# Fitting a nanobody to a C-type lectin domain

How does a binder grip a surface where charged side chains, exposed backbone and nonpolar groups lie side by side? Covering nonpolar atoms is usually favorable, but any polar group that loses its water needs a new partner. That is the problem posed by this site, made of loops and a stretch of helix, on a C-type lectin domain-containing protein from Trichostrongylus colubriformis.

Target sequence: MYEVYNKAMSWKQAKEFCKSKGSMLAMIKSDLQNSDIHDIATEVLGPNKRHLLWNGLQRTGSSWTWIDGSPATYTKWISDQPDNWRGDEDCVHMYVATNVEPPHRDRHWNDIACNRTDVYVVCQRYPG

Starting binder, a 112-residue nanobody (VHH): EVQLVESGGGLVQAGGSLRLSCVASGIGASVNFMAWYRQPPGNERDWVATILGGVTTYADSVKGRFTVSRDNAKNTLYLQMNSLEPEDTATYYCWDILDEIWGQGTLVTVSS

This is the structural model for those sequences.
Amino acid sequence: MYEVYNKAMSWKQAKEFCKSKGSMLAMIKSDLQNSDIHDIATEVLGPNKRHLLWNGLQRTGSSWTWIDGSPATYTKWISDQPDNWRGDEDCVHMYVATNVEPPHRDRHWNDIACNRTDVYVVCQRYPG
Amino acid sequence: EVQLVESGGGLVQAGGSLRLSCVASGIGASVNFMAWYRQPPGNERDWVATILGGVTTYADSVKGRFTVSRDNAKNTLYLQMNSLEPEDTATYYCWDILDEIWGQGTLVTVSS
Repeated sequence: MYEVYNKAMSWKQAKEFCKSKGSMLAMIKSDLQNSDIHDIATEVLGPNKRHLLWNGLQRTGSSWTWIDGSPATYTKWISDQPDNWRGDEDCVHMYVATNVEPPHRDRHWNDIACNRTDVYVVCQRYPG
Repeated sequence: EVQLVESGGGLVQAGGSLRLSCVASGIGASVNFMAWYRQPPGNERDWVATILGGVTTYADSVKGRFTVSRDNAKNTLYLQMNSLEPEDTATYYCWDILDEIWGQGTLVTVSS
């Protein structure tokens, strides 16, 4: 179960925020999960404006690892990403940009600095 | 504060089985969001398996042979390892995902 909050924060703050709710920063391991999170985020944050939404993927050395330790097998990178453009882009967000140009970025992922604070948070609960 | 102690490692012949345990202790300790890793001699730690509440996932190299389970009453995480191969030789660690705490490790040696 996913819950998007209309709150922006850094990636580390997002992890702690979700932990405080008894949940985890969401991991996106399938197209279905990606679409579900995107739709919830559009409902919460609104269409017609670009929002960035954290996911639980982080760079570990030359690889990408989910916060649960598992390696990334499903990804939805924007074309030509990840490129680590500034050399310090170790965290990942999804574009939530319903009805926003250019449309090809919507639903896709990009790597960015983990200390950005203009990115929204989504938490995931697991059955006990 | 929270501590993890692995046990159950040892020497086993190929084709054999072992069950590893990871006991969590301390205030707030739980085994609800845990992972197993292993570090083969001379190599980096590799992810083995994760349990998130009732959901388990496995690395391809161990799928079908290893099973993660837990006993919440004992705050204990288990790794049942079957059909062991020499390539499974490693120090096995449990890892608390939310608190980011490692156990000390338990050595598993699989001989041919």

All structures and outcomes here are computed predictions, and none comes from an experiment. Residues are numbered sequentially along each chain, without an antibody numbering scheme.

In the starting model, F33 in the binder's CDR1 loop rests on target M24 and Y126, and framework W47 lies against target G69, S70 and P71. In CDR2, T50 hydrogen-bonds to the backbone of target D68, L52 meets target M24, D68 and Y126, and G54 and V55 engage target P127. Framework R70 hydrogen-bonds to the backbone of target G128. In CDR3, I97 contacts target D68, L98 contacts target K19 and M24, and D99 and E100 form salt bridges with target K19 and K15, respectively.

Each mutant is built on and compared with the reference, meaning the best design so far.

## T57I

Does T57I weaken or strengthen predicted binding? It strengthens it. The binder's T57, in CDR2, has no steady partner, whereas isoleucine grazes target K29, D68 and S70. A larger nonpolar side chain with the same branching may cover this edge better, although such light contacts explain little. The mutant becomes the reference.

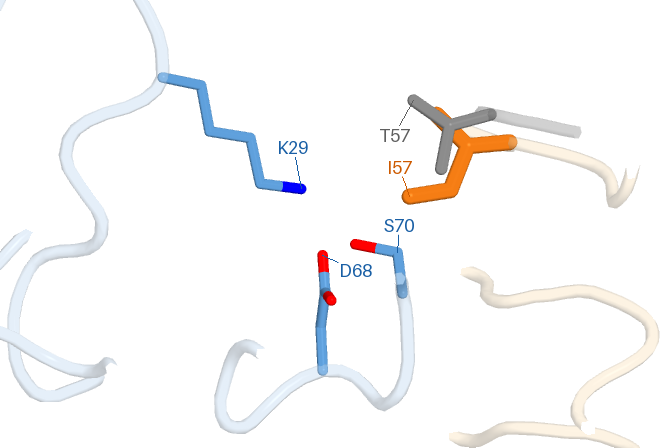
T57I beside target K29, D68 and S70, with the old side chain gray, the new one orange and target residues blue. Only one of the repeated predictions is pictured each time, with dashes for its possible hydrogen bonds; the text goes by what most predictions agree on, which may be fewer bonds.

## L98M

What is the computed binding outcome of L98M? There is no meaningful shift. Leucine in CDR3 rests on target K19. Methionine keeps that contact, adds a backbone hydrogen bond to it and reaches target M24. The two similarly sized nonpolar residues seem interchangeable despite the extra contacts, and L98 stays.

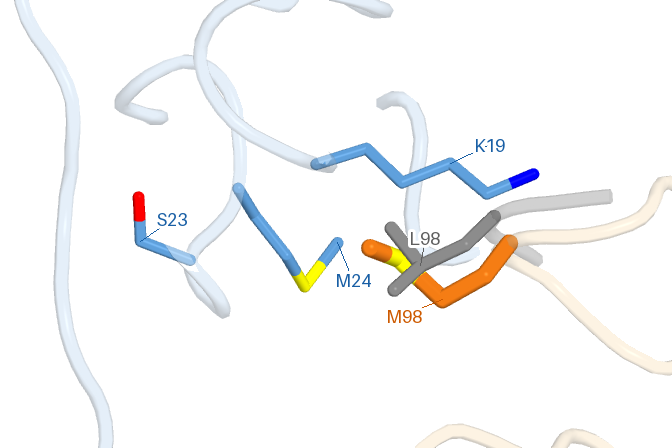
L98M with target K19, S23 and M24.

## L52V+D99N

Would L52V+D99N make this nanobody worse or better at binding? Worse, the model predicts. The shorter valine keeps target M24 and Y126 but no longer reaches D68, while neutral asparagine reduces the salt bridge with target K19 to a faint touch. Lost packing, lost charge pairing or both could be responsible, and neither change is kept.

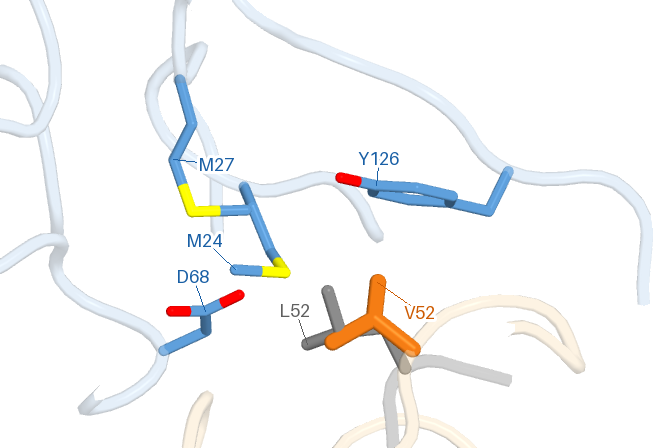
L52V among target M24, M27, D68 and Y126.

## T50K+D99E

If we introduce T50K+D99E, does predicted binding go down? Yes, it drops sharply. In the reference, T50 hydrogen-bonds to the backbone of target D68 and D99 pairs with target K19, but the mutant cannot be placed reliably. Glutamate preserves the charge, so crowding by the long lysine is a plausible, unproven cause. The reference stands.

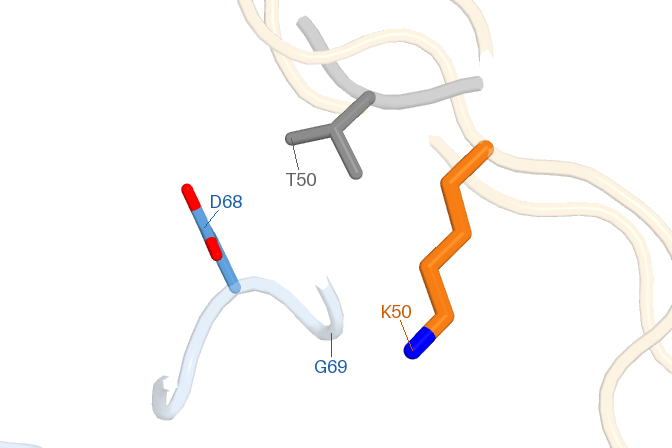
T50K next to target D68 and G69.

## G53A+G54S

Is binding lost with G53A+G54S? No, it is predicted to be preserved. The binder's G53 only brushes target P127, and alanine extends that light touch to Y126 and G128. Serine at 54 loses the backbone hydrogen bond to target P127. Small gains and losses may cancel, and both glycines stay.

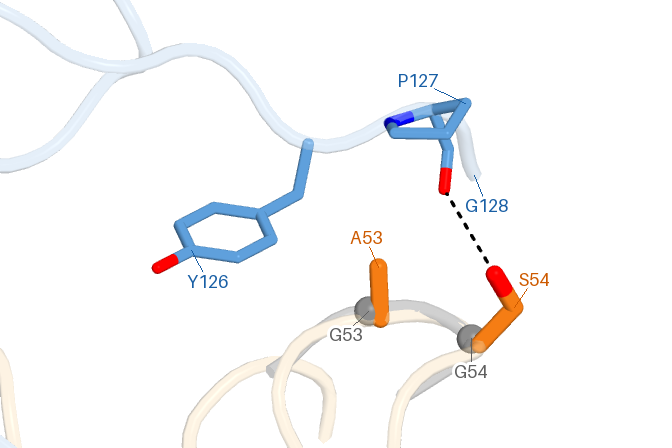
G53A+G54S alongside target Y126, P127 and G128.

## G54A

Can G54A be regarded as beneficial for engaging the target? No, it is inconsequential in the model. Alanine makes the same hydrogen bond with target P127 as glycine does. That bond joins two backbones, so an added methyl group need not affect it. The reference is unchanged.

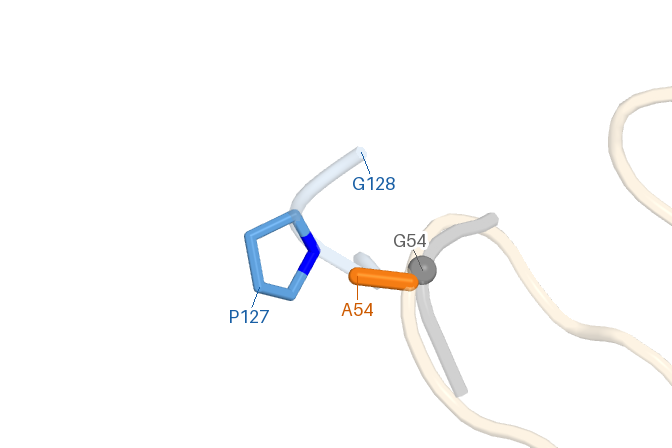
G54A near target P127 and G128.

## L52H+I97E

Does L52H+I97E weaken or strengthen modelled binding? It weakens it greatly, leaving no trustworthy arrangement of the complex. The binder's L52 lies on target M24, D68 and Y126, and I97 also meets target D68. Histidine makes this patch more polar, and glutamate could repel the aspartate, but their effects cannot be separated. Both are discarded.

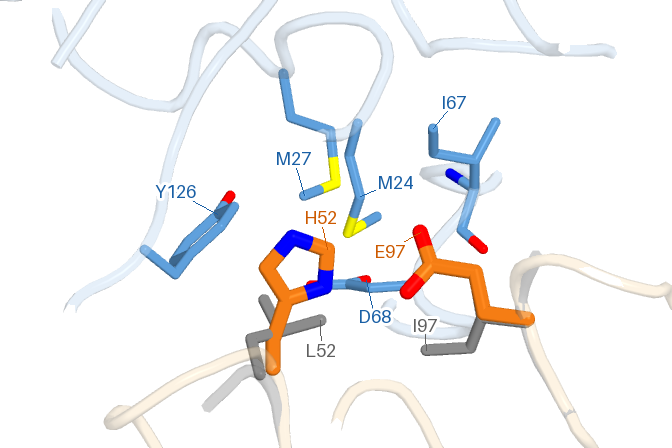
L52H+I97E laid onto the reference pose, with target M24, M27, I67, D68 and Y126.

## L52F+E100H

What happens to binding with L52F+E100H? A large reduction is predicted, and the mutant is dropped. Without a dependable pose, the reasons are inferences. A rigid phenyl ring may not fit where leucine meets target M24, D68 and Y126, and histidine lacks the negative charge that pairs the binder's E100 with target K15.

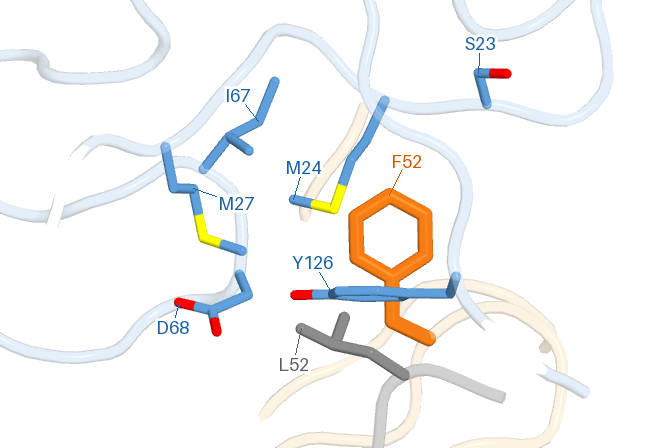
L52F with target residues including M24, I67, D68 and Y126.

## I57T+E100D

Would I57T+E100D make for a worse or a better binder? A worse one, by prediction. Threonine gives up the light contacts with target K29, D68 and S70. Aspartate, one carbon shorter than glutamate, loses the salt bridge to target K15. Undoing T57I could explain the decline alone, so the cost of E100D is uncertain. Neither is retained.

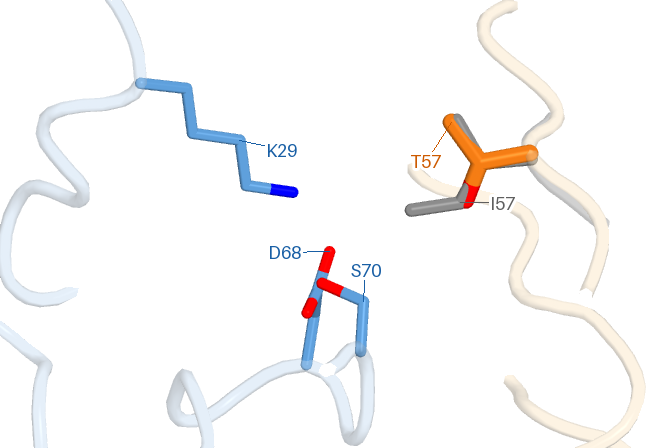
I57T beside target K29, D68 and S70.

## I57Y

If we put in I57Y, does computed binding fall? Yes, it does. Tyrosine settles against target K29, whereas isoleucine lightly touches target K29, D68 and S70. The firmer contact does not explain the loss, though a compact aliphatic group may suit this edge better than a long ring. I57 stays.

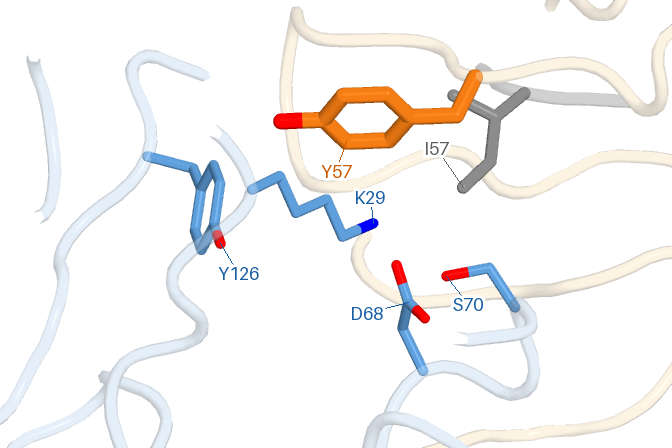
I57Y with target K29, D68, S70 and Y126.

## G53R+G54A

Is binding lost with G53R+G54A? No, the prediction is a gain. Where glycine only skims target P127, arginine lies against both Y126 and P127, plausibly using its long chain to cover their rings. A54 retains the backbone hydrogen bond with target P127. Because G54A alone makes no difference, arginine is the likely contributor in this background. Both changes enter the reference.

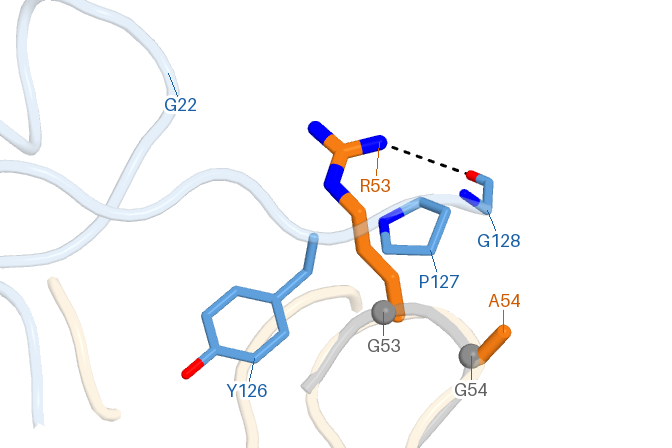
G53R+G54A with target G22, Y126, P127 and G128.

## T50R+D99Y

Can T50R+D99Y be counted as helpful? No, it is predicted to be highly detrimental, and no reliable pose emerges. Arginine may be too long for the place where T50 meets the backbone of target D68, echoing the lysine mutant. Tyrosine also removes the charge that pairs with target K19, so either change could be at fault. The reference holds.

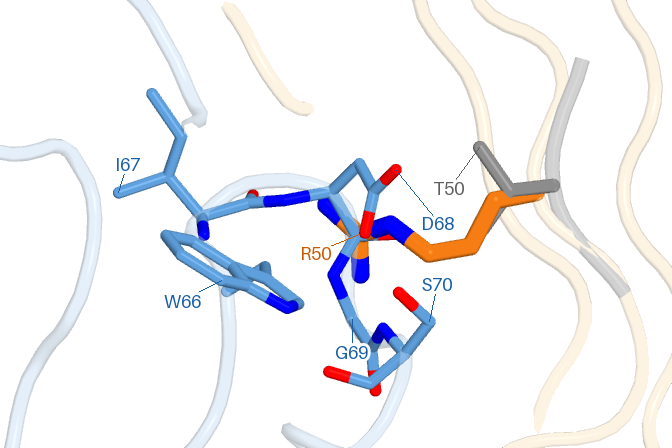
T50R laid onto the reference pose, beside target W66, I67, D68, G69 and S70.

## N32F+I97L

Does N32F+I97L weaken or strengthen expected binding? It strengthens it. The binder's I97 contacts only target D68, while leucine reaches M24, I67 and D68 and makes a backbone hydrogen bond to target K19. Moving the branch one carbon outward may help it cover this partly nonpolar patch. Binder position 32 has no steady contact before or after, but an indirect contribution cannot be excluded.

The surrounding contacts shift too. The binder's W47 gains a hydrogen bond to the backbone of target D68, I57 settles on that same residue, and V55 meets target P127. Meanwhile F33 leaves target Y126, and L52 leaves target M24 and D68. Both changes are carried forward.

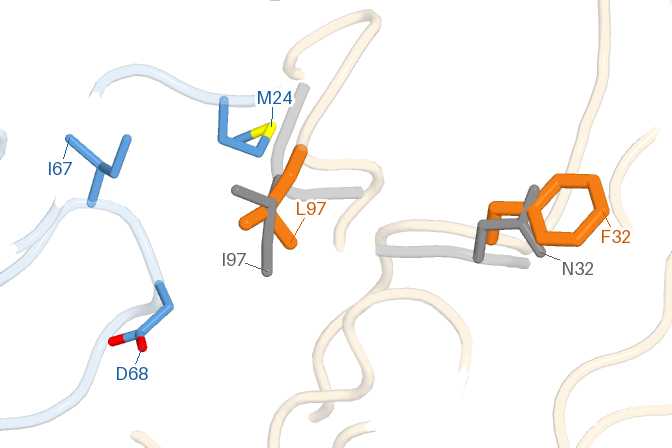
N32F+I97L, shown with target M24, I67 and D68.

## L97K

What is the binding outcome of L97K? A large predicted reduction, with no credible placement on the target. Leucine sits against target M24, I67 and D68. Lysine might seem a natural partner for the aspartate, but burying its charge beside two nonpolar side chains probably costs more than pairing returns. This single change shows that the position itself is sensitive, and L97 stays.

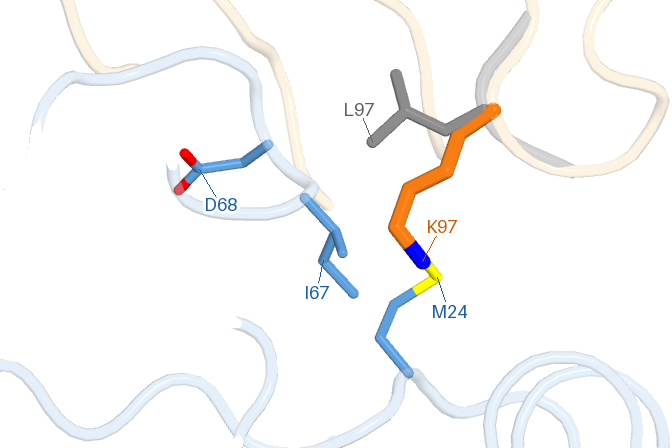
L97K overlaid on the reference pose, with target M24, I67 and D68.

## L52P+L97R

Would L52P+L97R make binding worse or better? Far worse in the model, which cannot settle on a complex. Proline replaces the leucine resting on target Y126 and may distort the CDR2 backbone. Arginine, like lysine, brings charge to the patch around target M24 and I67. Either could suffice, and neither is kept.

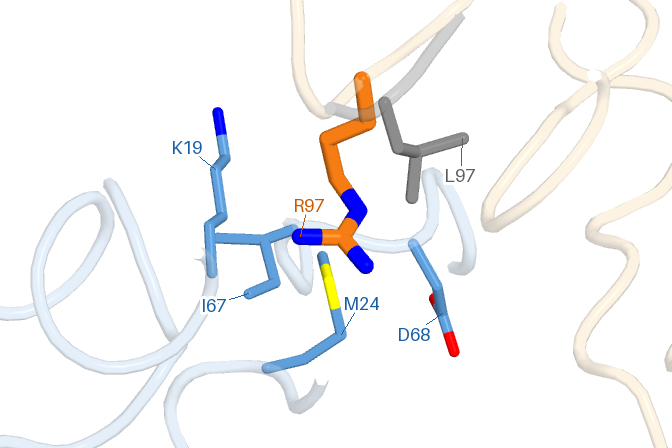
L97R overlaid on the reference pose, with target K19, M24, I67 and D68.

## A54S+L97N

If we introduce A54S+L97N, does predicted binding go down? Yes, steeply, and the pose becomes uncertain. In the reference, A54 bonds to the backbone of target P127 and L97 covers target M24, I67 and D68. Serine at 54 is tolerated in G53A+G54S, so suspicion falls on asparagine, whose polar amide is a poor substitute for leucine's methyl groups. The mutant is set aside.

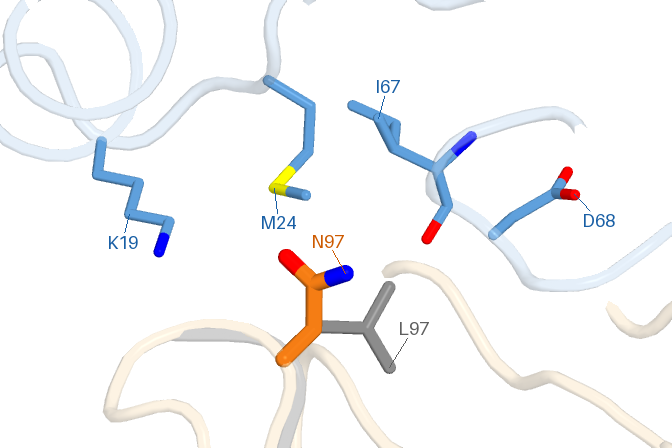
L97N placed on the reference pose, near target K19, M24, I67 and D68.

## R53G

Is binding lost with R53G? No, it is computed to hold steady. Arginine's packing against target Y126, P127 and G128 shrinks to a slight touch on P127, and the binder's V55 loses its contact with that proline. However, the binder's F32 now meets target G128, and F33 gains target S23 and Y126. These CDR1 rings may compensate, making arginine less important than when it was introduced. The reference keeps R53.

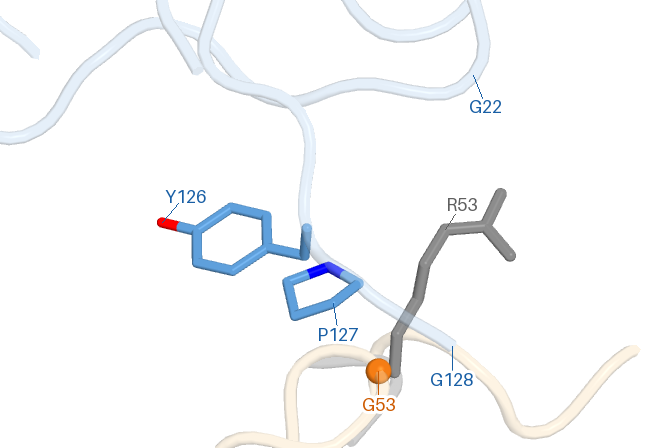
R53G beside target G22, Y126, P127 and G128.

## L52M+R53K

Can L52M+R53K be regarded as beneficial? No, it is strongly detrimental to predicted binding. Methionine trades leucine's contact with target Y126 for D68 and P127, and lysine keeps none of arginine's contacts. The binder also loses the hydrogen bonds from W47 to target D68 and from A54 to target P127. Its F33 moves from target M24 to Y126, and V55 gains target G128.

Since removing arginine altogether is tolerated, its lost contacts seem an insufficient explanation. The pair appears to shift the wider interface despite looking conservative, and it is not kept.

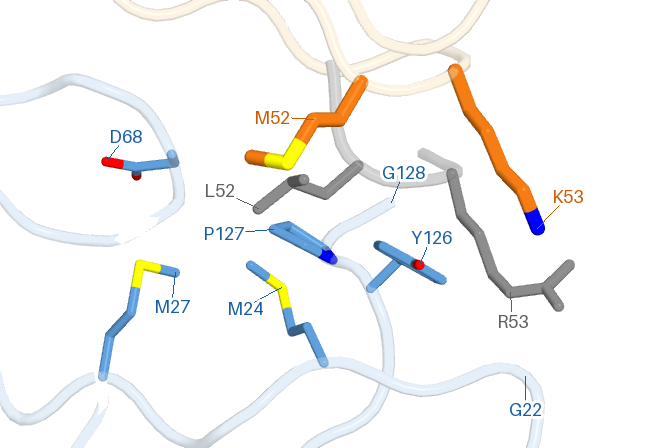
L52M+R53K with target residues including M24, D68, Y126 and P127.

## L52N+I57R

Does L52N+I57R weaken or strengthen modelled binding? It weakens it severely, and no convincing pose remains. The binder's L52 rests on target Y126 and its I57 on target D68, and both give way to polar side chains. Asparagine may cover the ring poorly, while arginine would have target K29 nearby to offset any attraction to D68. The reference is retained.

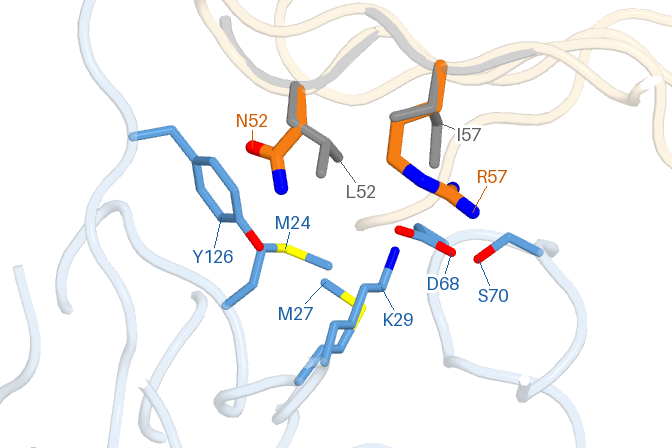
L52N+I57R laid onto the reference pose, with target residues including K29, D68, S70 and Y126.

## N32F+G53R+G54A+T57I+I97L

The best design overall carries these five changes and is predicted to bind far better than the start, with a confidently modelled interface.

Final sequence: EVQLVESGGGLVQAGGSLRLSCVASGIGASVFFMAWYRQPPGNERDWVATILRAVTIYADSVKGRFTVSRDNAKNTLYLQMNSLEPEDTATYYCWDLLDEIWGQGTLVTVSS

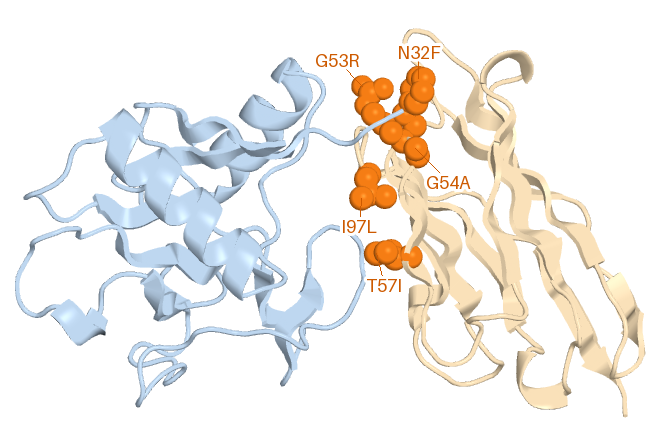
The whole final complex, with the target pale blue, the binder pale orange and side chains that differ from the start as orange spheres.

## What this target wants from a binder

The predictions favor well-fitted nonpolar side chains over target M24, I67, D68 and Y126. The clearest case is leucine at binder position 97, supported by F33 on target M24, L52 on target Y126 and I57 on target D68. Position 57 does better with isoleucine than with threonine or tyrosine, while 98 accepts leucine or methionine.

Around this patch, the favored design hydrogen-bonds to the target's backbone, with W47 and T50 reaching target D68 and a small residue at 54 pairing with target P127. The binder's R53 and V55 cover the target's C-terminal stretch, although arginine is dispensable once F32 and L97 are present. An acidic CDR3 residue appears to suit the target's helix. In the final model, the binder's E100 pairs with both target K15 and K19 despite the nearby like charge of E16, and D99 no longer forms its salt bridge.

The predictions argue against charged or polar residues at binder position 97 and, less directly, against long cations at 50 or replacing L52. Every mutant at those last two positions fares worse, but each also carries a second change. Above all, the aspartate at target position 68 is a poor reason to add positive charge, since the favored designs pack against it and bond to its backbone.